The target is arthropod Elongin-B.

Target sequence: MDVFLMIRRHKTTIFTDAKENTSVAELKRMIEGILKVRPHDQKLYNQDNEVMEDENTLQDYGIQMSTAKAQAPAQLGLALRDEHGEFEPLEITPYSSPPDLPEVMKNQEAANGQEQVA

Starting binder: QRYAAIITNLGEYSEKARKRGEKALKELLRELKKRPALLKMALPVIRQLIKNGVDFSARVVIDDDDQ

Co-folded model of the target and the binder:
């Protein structure tokens, strides 16, 4: 029973699939392969921002084939342990929001002769 | 064999960022051709980033390489 996941942390989004009976511990191992962060340094949050326990399955959190589809994947949050050994707060930068503009010259004259009005 | 697509928002507004996003999308489409469900999940996010002129990086990770 395939389930589809969108795992978000800060400005990063990971898209992957799993099974309904995949454990949270196993999901952390998958994330380790991607981000090179040990499962012990990971904290996963379900769709209600509740901490997901390693011994539970995705199905235990209501993540199942009927609800976690490729067109509407389950959205999970991820927090990592910082350099002091403490977990950062869960923070997710919206991908639909304009990014912060560190300098106004981002509206630079990239006028390569192409108009964007049409 | 396990695949993941990773999108990272790099936070730059510009026409160059939009063009880089379109190139990155083309490459991601090529890499995810065999994994249409991952592509279906990632496309809306990538299209939104391109529409907003936001630079991003995209890569595919294969847990069991098919080398």
């Amino acid at each position: 029973m395939d389930v589809f996941l969108m795992i978000r942390r800060h400005k990063t989004t990971i898209f992957t699939d799993a099974k309904e009976n995949t454990s949270v511990a196993e999901l952390k191992r998958m994330i380790e392969g991607i981000l090179k962060v040990r499962p012990h340094d990971q904290k996963l949050y379900n769709q209600d921002n509740e901490v997901m326990e390693d011994e539970n399955t995705l199905q235990d959190y209501g993540i199942q084939m009927s609800t976690a589809k490729a067109q509407a994947p389950a959205q999970l949050g991820l927090a990592l342990r910082d350099e002091h050994g403490e977990f950062e707060p869960l923070e997710i930068t919206p991908y639909s929001s304009p990014p912060d503009l560190p300098e106004v010259m981002k509206n630079q004259e990239a006028a390569n002769g192409q108009e964007q009005v049409a | 064999q396990r695949y993941a697509a990773i999108i990272t928002n790099l936070g730059e507004y510009s026409e160059k960022a939009r063009k880089r996003g379109e190139k990155a999308l083309k490459e991601l489409l090529r890499e995810l051709k065999k994994r249409p469900a991952l592509l279906k999940m990632a496309l809306p996010v990538i299209r939104q980033l391109i529409k907003n002129g936001v630079d991003f990086s995209a890569r595919v990770v294969i847990d069991d390489d098919d080398q």

All structures and outcomes here are computed predictions, and no affinity is measured.

The starting binder is the working design, against which each mutant is compared until one improves on it. The first mutant carries Ser14Met and Leu38Ser. Ser14, in a loop, has no steady target contact, while Leu38 in helix 2 rests against the target's Phe15. This variant is predicted to bind much less strongly. It has no reliable pose, perhaps because a small polar serine covers the aromatic ring poorly, though Met14 may contribute.

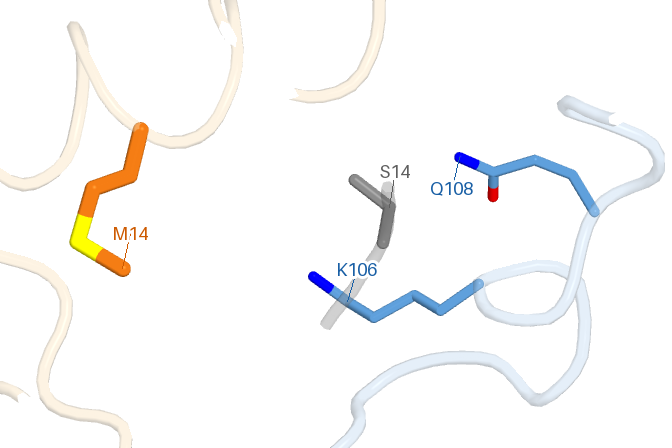
Ser14Met overlaid on the earlier pose near target Lys106 and Gln108, with the old side chain gray, the new one orange and target residues blue. Throughout, dashed lines are the polar contacts of just the one model drawn; the description keeps to bonds found in a majority of the models.

Next come Lys16His and Gln48Tyr. Lys16 in helix 1 makes no lasting contact, and Gln48 in helix 2 lies against the target's Ser96. The binder is now expected to bind much less readily. Its placement is uncertain, so contacts cannot explain the loss.

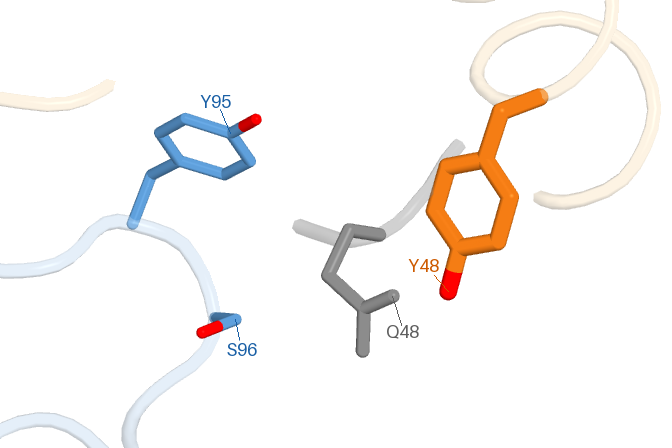
Gln48Tyr overlaid on the earlier pose, with target Tyr95 and Ser96.

Ile6Val shortens a strand 1 side chain that meets the target's Ile34, and Lys16Leu accompanies it. The model suggests that the pair leaves affinity lower than before. No dependable pose emerges, and either change could be responsible.

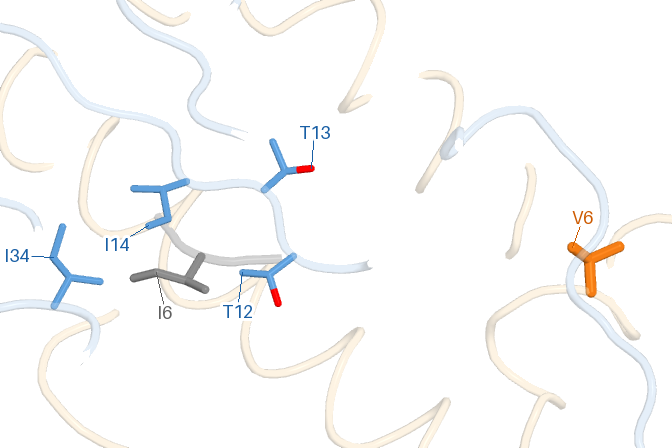
Ile6Val overlaid on the earlier pose, with target Thr12, Thr13, Ile14 and Ile34.

Thr8Ile and Asn52Leu replace two polar residues. Thr8 in strand 1 hydrogen-bonds to the target's Thr12, and Asn52 in helix 2 to the backbone of its Ser96. This variant is predicted to bind much more strongly, and becomes the working design. Leu52 rests on Ser96, while Ile8 pairs backbone to backbone with the target's Thr13 and covers its Phe15.

The pose shifts, with strand 1 sliding by one residue. Ile8 takes over the former role of Ile7, Ala4 replaces Tyr3 in bonding to the target's Thr16, and Tyr3 settles against the target's Met30 and Ile34. A hydrophobic, strand-favoring residue at position 8 plausibly stabilizes this new alignment, although its effect is not separated from that of Leu52.

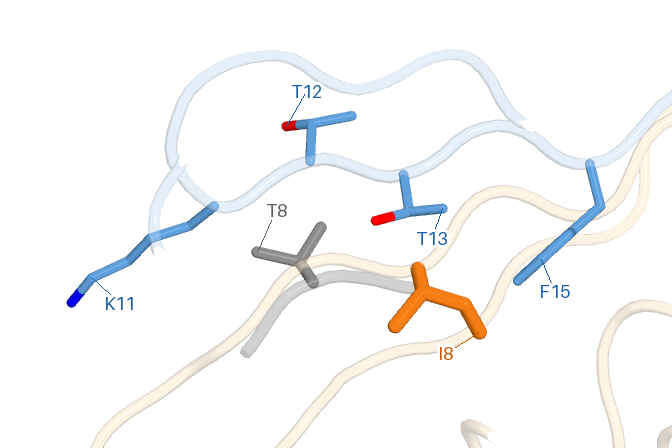
Thr8Ile with target Lys11, Thr12, Thr13 and Phe15.

The next mutant has Gln1Asn and Arg59Phe. Gln1 only grazes the target's Glu26, whereas Arg59 in strand 2 hydrogen-bonds to the backbone of its Ile34. The binder is now expected to bind much less readily. Neither new residue holds a contact, and Tyr3 and Leu52 lose touch with the target's Ile34 and Ser96, respectively. Phenylalanine cannot donate arginine's hydrogen bond, which is the likelier cause.

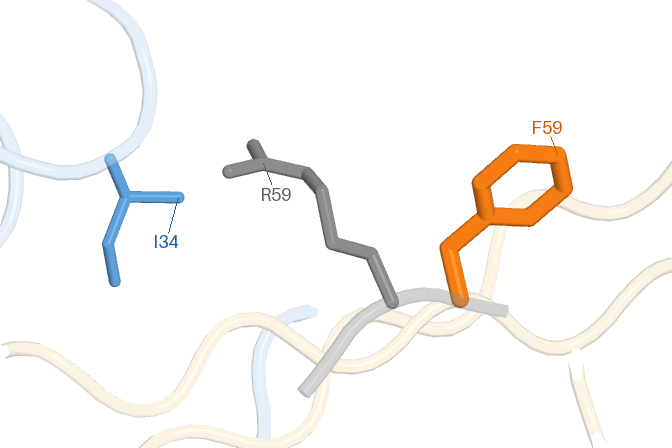
Arg59Phe with target Ile34.

Gln1Trp is paired with Tyr3Gln, which removes the ring lying across the target's Met30 and Ile34. The model suggests that affinity ends up lower. Trp1 finds no steady partner. Gln3 keeps Met30 and hydrogen-bonds to the target's Thr16 and Asp17, but gives up Ile34. Exposed hydrogen bonds compete with water and may not repay the lost hydrophobic contact.

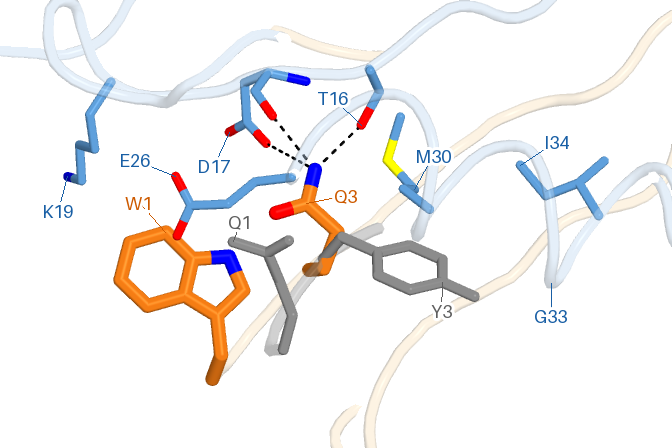
Tyr3Gln and Gln1Trp with target residues including Thr16, Asp17, Glu26, Met30 and Ile34.

Ile8Leu and Ala42Arg alter strand 1 and helix 2 residues that both touch the target's Phe15, with Ile8 also paired to its Thr13. As modelled, this variant binds far less strongly. It cannot be placed with confidence. A long, charged arginine may not fit beside the ring, and leucine favors strands less than isoleucine does.

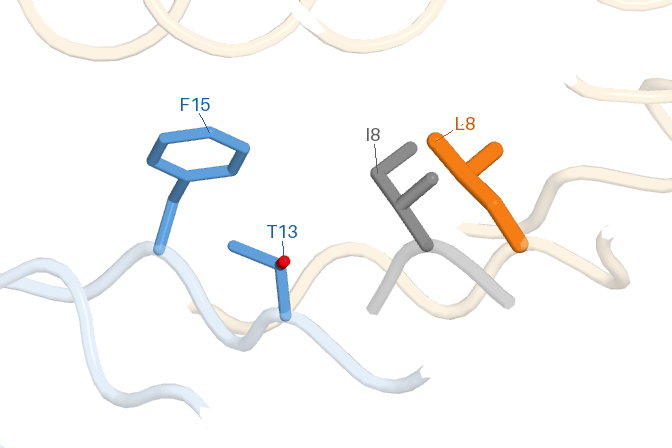
Ile8Leu overlaid on the earlier pose, with target Thr13 and Phe15.

Ala5Ile and Val45Ile enlarge two side chains. Ala5 in strand 1 brushes the target's Ile14, Phe15, Thr16 and Ile34, and Val45 in helix 2 sits against its Phe15 and Tyr95. The binder is now predicted to bind much less readily. Ile45 additionally reaches the target's Met6, while Ile5 pairs with and leans on Phe15. Strand 1 slips back toward its starting alignment, pulling Tyr3 off the target's Met30 and Ile34. That slip may outweigh the added contacts.

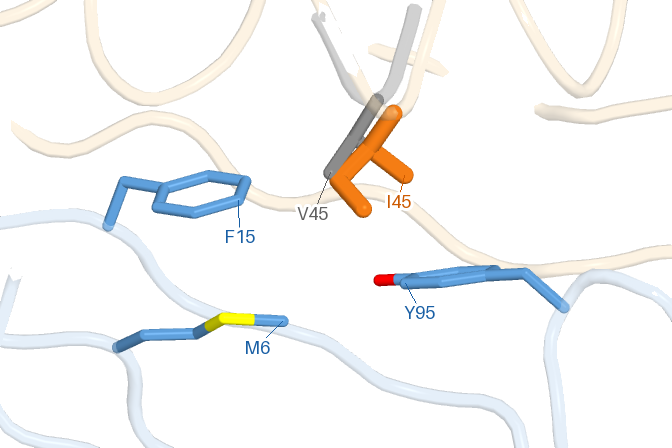
Val45Ile with target Met6, Phe15 and Tyr95.

Tyr3Phe removes the hydroxyl from the ring on the target's Met30 and Ile34, and Lys51Glu reverses a helix 2 charge that has no steady partner. The model suggests that affinity stays about where it was, and the working design is kept. Phe3 retains both contacts and Glu51 gains none, so the ring seems to matter more than its hydroxyl.

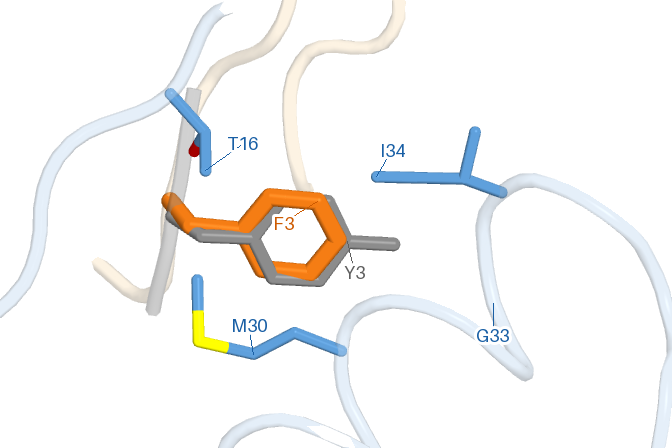
Tyr3Phe with target Thr16, Met30, Gly33 and Ile34.

Ile6Val returns, this time with Leu10Ala. Ile6 now pairs with the backbone of the target's Phe15 and touches its side chain. Leu10, also in strand 1, pairs with the target's Lys11 and contacts that residue, Thr93 and Tyr95. This variant is predicted to bind more strongly, and becomes the working design. Both backbone pairings survive, though the only side-chain packing left is Ala10 against Tyr95. The binder's Gly11 gains a backbone hydrogen bond to Lys11, so less bulk may let the strand's end settle closer. The earlier Ile6Val mutant had a different companion change and started from the old alignment, so valine's own effect is unresolved.

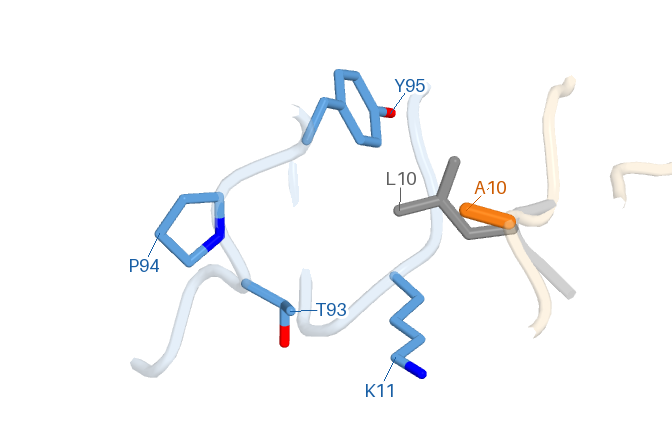
Leu10Ala with target Lys11, Thr93, Pro94 and Tyr95.

Val6Gln and Ile7Phe change the middle of strand 1, where Val6 pairs with the target's Phe15 and Ile7 nestles against its Ile14 and Ile34. The binder is now expected to bind far less readily. No reliable pose is found. Losing two β-branched residues may weaken the strand, and the phenyl ring may be too bulky.

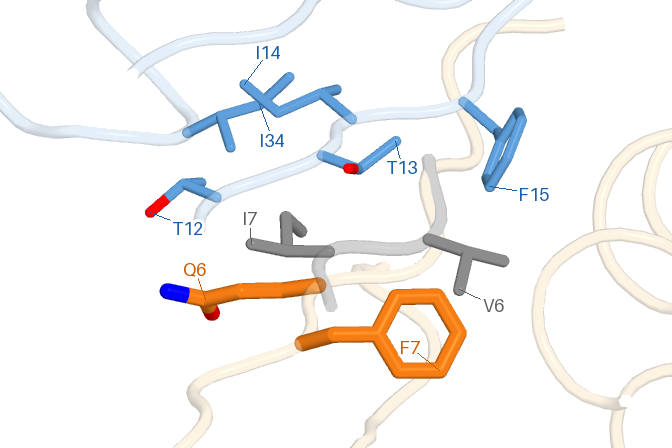
Ile7Phe and Val6Gln overlaid on the earlier pose, with target Thr12, Thr13, Ile14, Phe15 and Ile34.

Ala4Arg and Ala10Ser follow. Ala4 bonds through its backbone to the target's Thr16, and Ala10 pairs with its Lys11 and touches its Tyr95. The model suggests that these changes lower affinity. Those contacts persist, and Ser10 adds a hydrogen bond to the Lys11 backbone. However, Gly11 loses its bond there, and Tyr3 and Leu38 leave the target's Ile34 and Phe15, respectively. The polar replacements may unsettle the strand's fit.

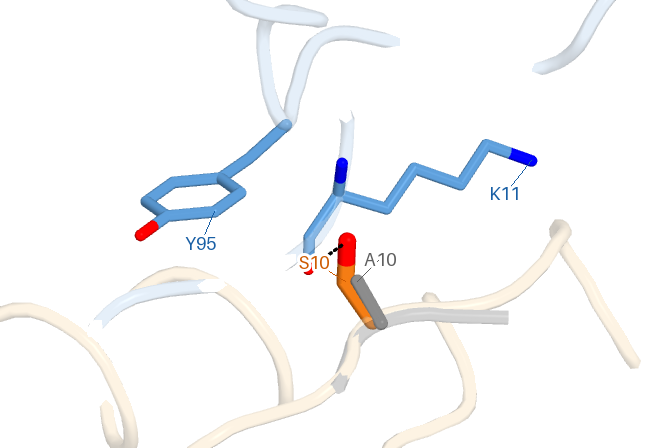
Ala10Ser with target Lys11 and Tyr95.

Asn9Arg replaces a strand 1 residue hydrogen-bonded to the target's Thr12, and Asp66Asn alters a loop residue with no steady contact. This variant is expected to bind about as strongly, and is not carried forward. Arg9 keeps the bond and Asn66 stays free, suggesting that position 9 accepts polar side chains of different lengths.

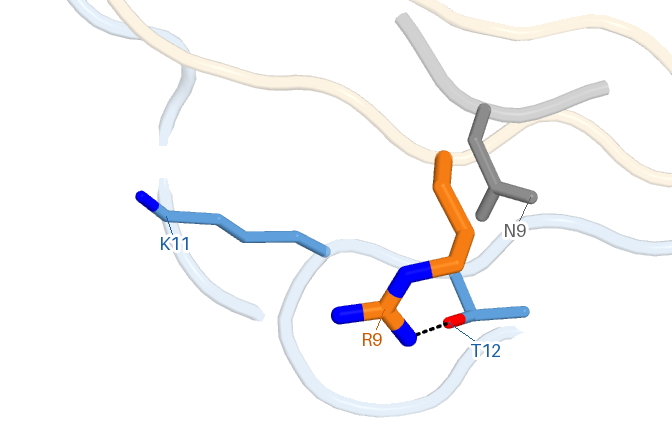
Asn9Arg with target Lys11 and Thr12.

Lys40Arg and Met41Ala lie in helix 2. Lys40 touches the target's Ala70 and Gln71, and Met41 spreads across its Phe4, Phe15, Thr16, Ala70 and Pro73. The binder is predicted to bind much as before, so the working design stands. Arg40 keeps lysine's contacts, Ala41 retains only Ala70, and Leu38 now reaches Thr16. Methionine's broad contact appears dispensable here, perhaps because its neighbors compensate.

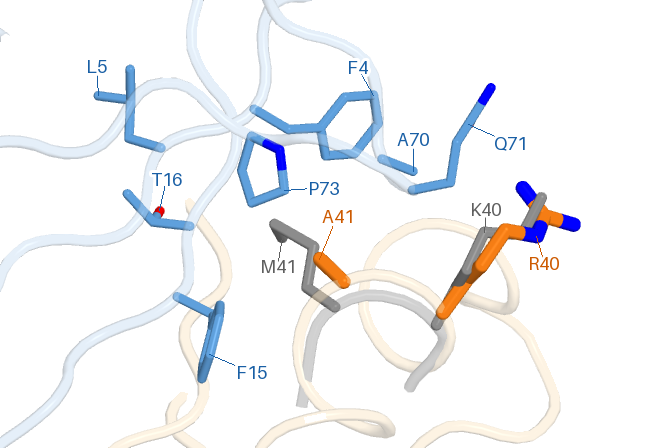
Met41Ala and Lys40Arg with target Phe4, Leu5, Phe15, Thr16, Ala70, Gln71 and Pro73.

Val6Ile and Ile8Thr restore the starting residues at positions paired with the target's Phe15 and Thr13, with Ile8 also covering Phe15. The model suggests that affinity falls far lower. Thr8 merely skims the target's Lys11 and Thr12, Ile6 moves to its Ile14 and Ile34, and the contacts of residues 2 to 4 revert to the starting pattern. Since Ile6 was compatible with the newer alignment, losing Ile8 is the likelier cause.

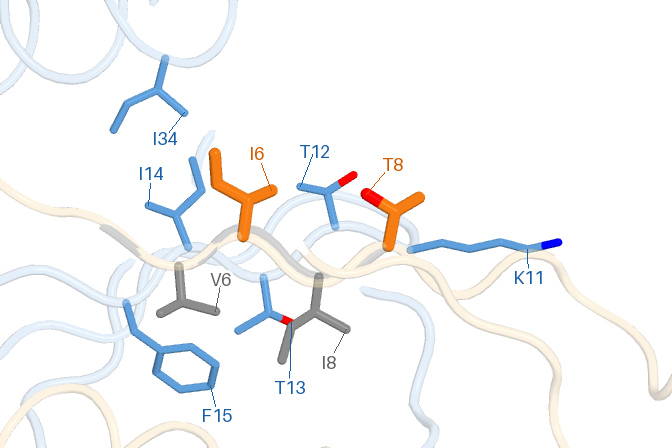
Val6Ile and Ile8Thr with target Lys11, Thr12, Thr13, Ile14, Phe15 and Ile34.

Ala5Val and Met41Trp add bulk where Ala5 meets the target's Ile34 and Met41 spans the patch around its Phe4 and Phe15. This variant is predicted to bind much less strongly. Its pose is uncertain. Tryptophan may crowd the patch, and valine may disturb the strand, as isoleucine at position 5 seemed to.

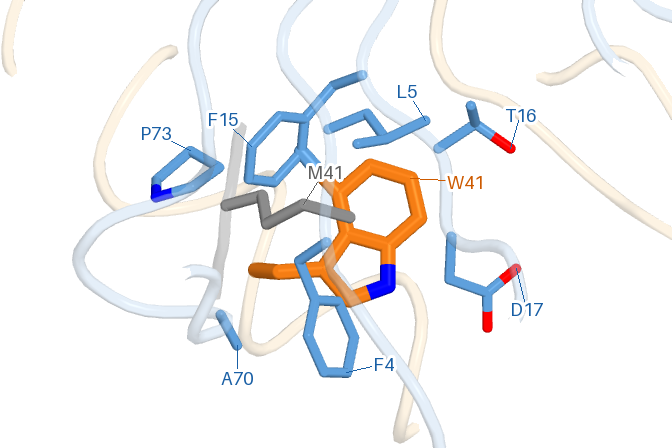
Met41Trp overlaid on the earlier pose, with target residues including Phe4, Phe15, Thr16, Ala70 and Pro73.

The best design overall carries Ile6Val, Thr8Ile, Leu10Ala and Asn52Leu. Its modelled interface is confident, and it is predicted to bind far more strongly than the starting binder.

Final binder: QRYAAVIINAGEYSEKARKRGEKALKELLRELKKRPALLKMALPVIRQLIKLGVDFSARVVIDDDDQ

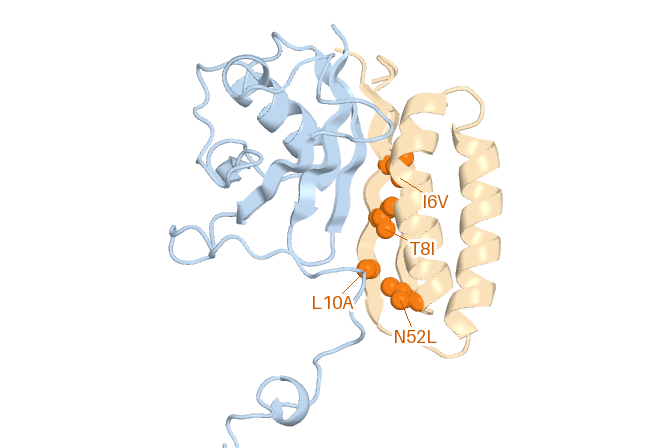
The final complex, with the target pale blue, the binder pale orange and side chains that differ from the start as orange spheres.

The predictions favor a binder strand that pairs with the target's Lys11, Thr13 and Phe15 through positions 10, 8 and 6. They favor isoleucine at 8 over Phe15, β-branched hydrophobic residues at 6 and 7, alanine at 5 and 10, and a hydrogen-bonding side chain at 9. The target's Met30 and Ile34 suit an aromatic ring at binder position 3, with Arg59 bonding to the Ile34 backbone. In helix 2, Leu38, Ala42, Val45 and Leu49 give nonpolar cover to the target's Phe15 and Tyr95, while position 41 can be small.

Because the changes come in pairs, these assignments remain inferences. The predictions argue against extra bulk at binder positions 5, 7 and 41, polar or charged residues facing the target's Phe15, loss of Arg59, and changes that return the strand to its starting alignment.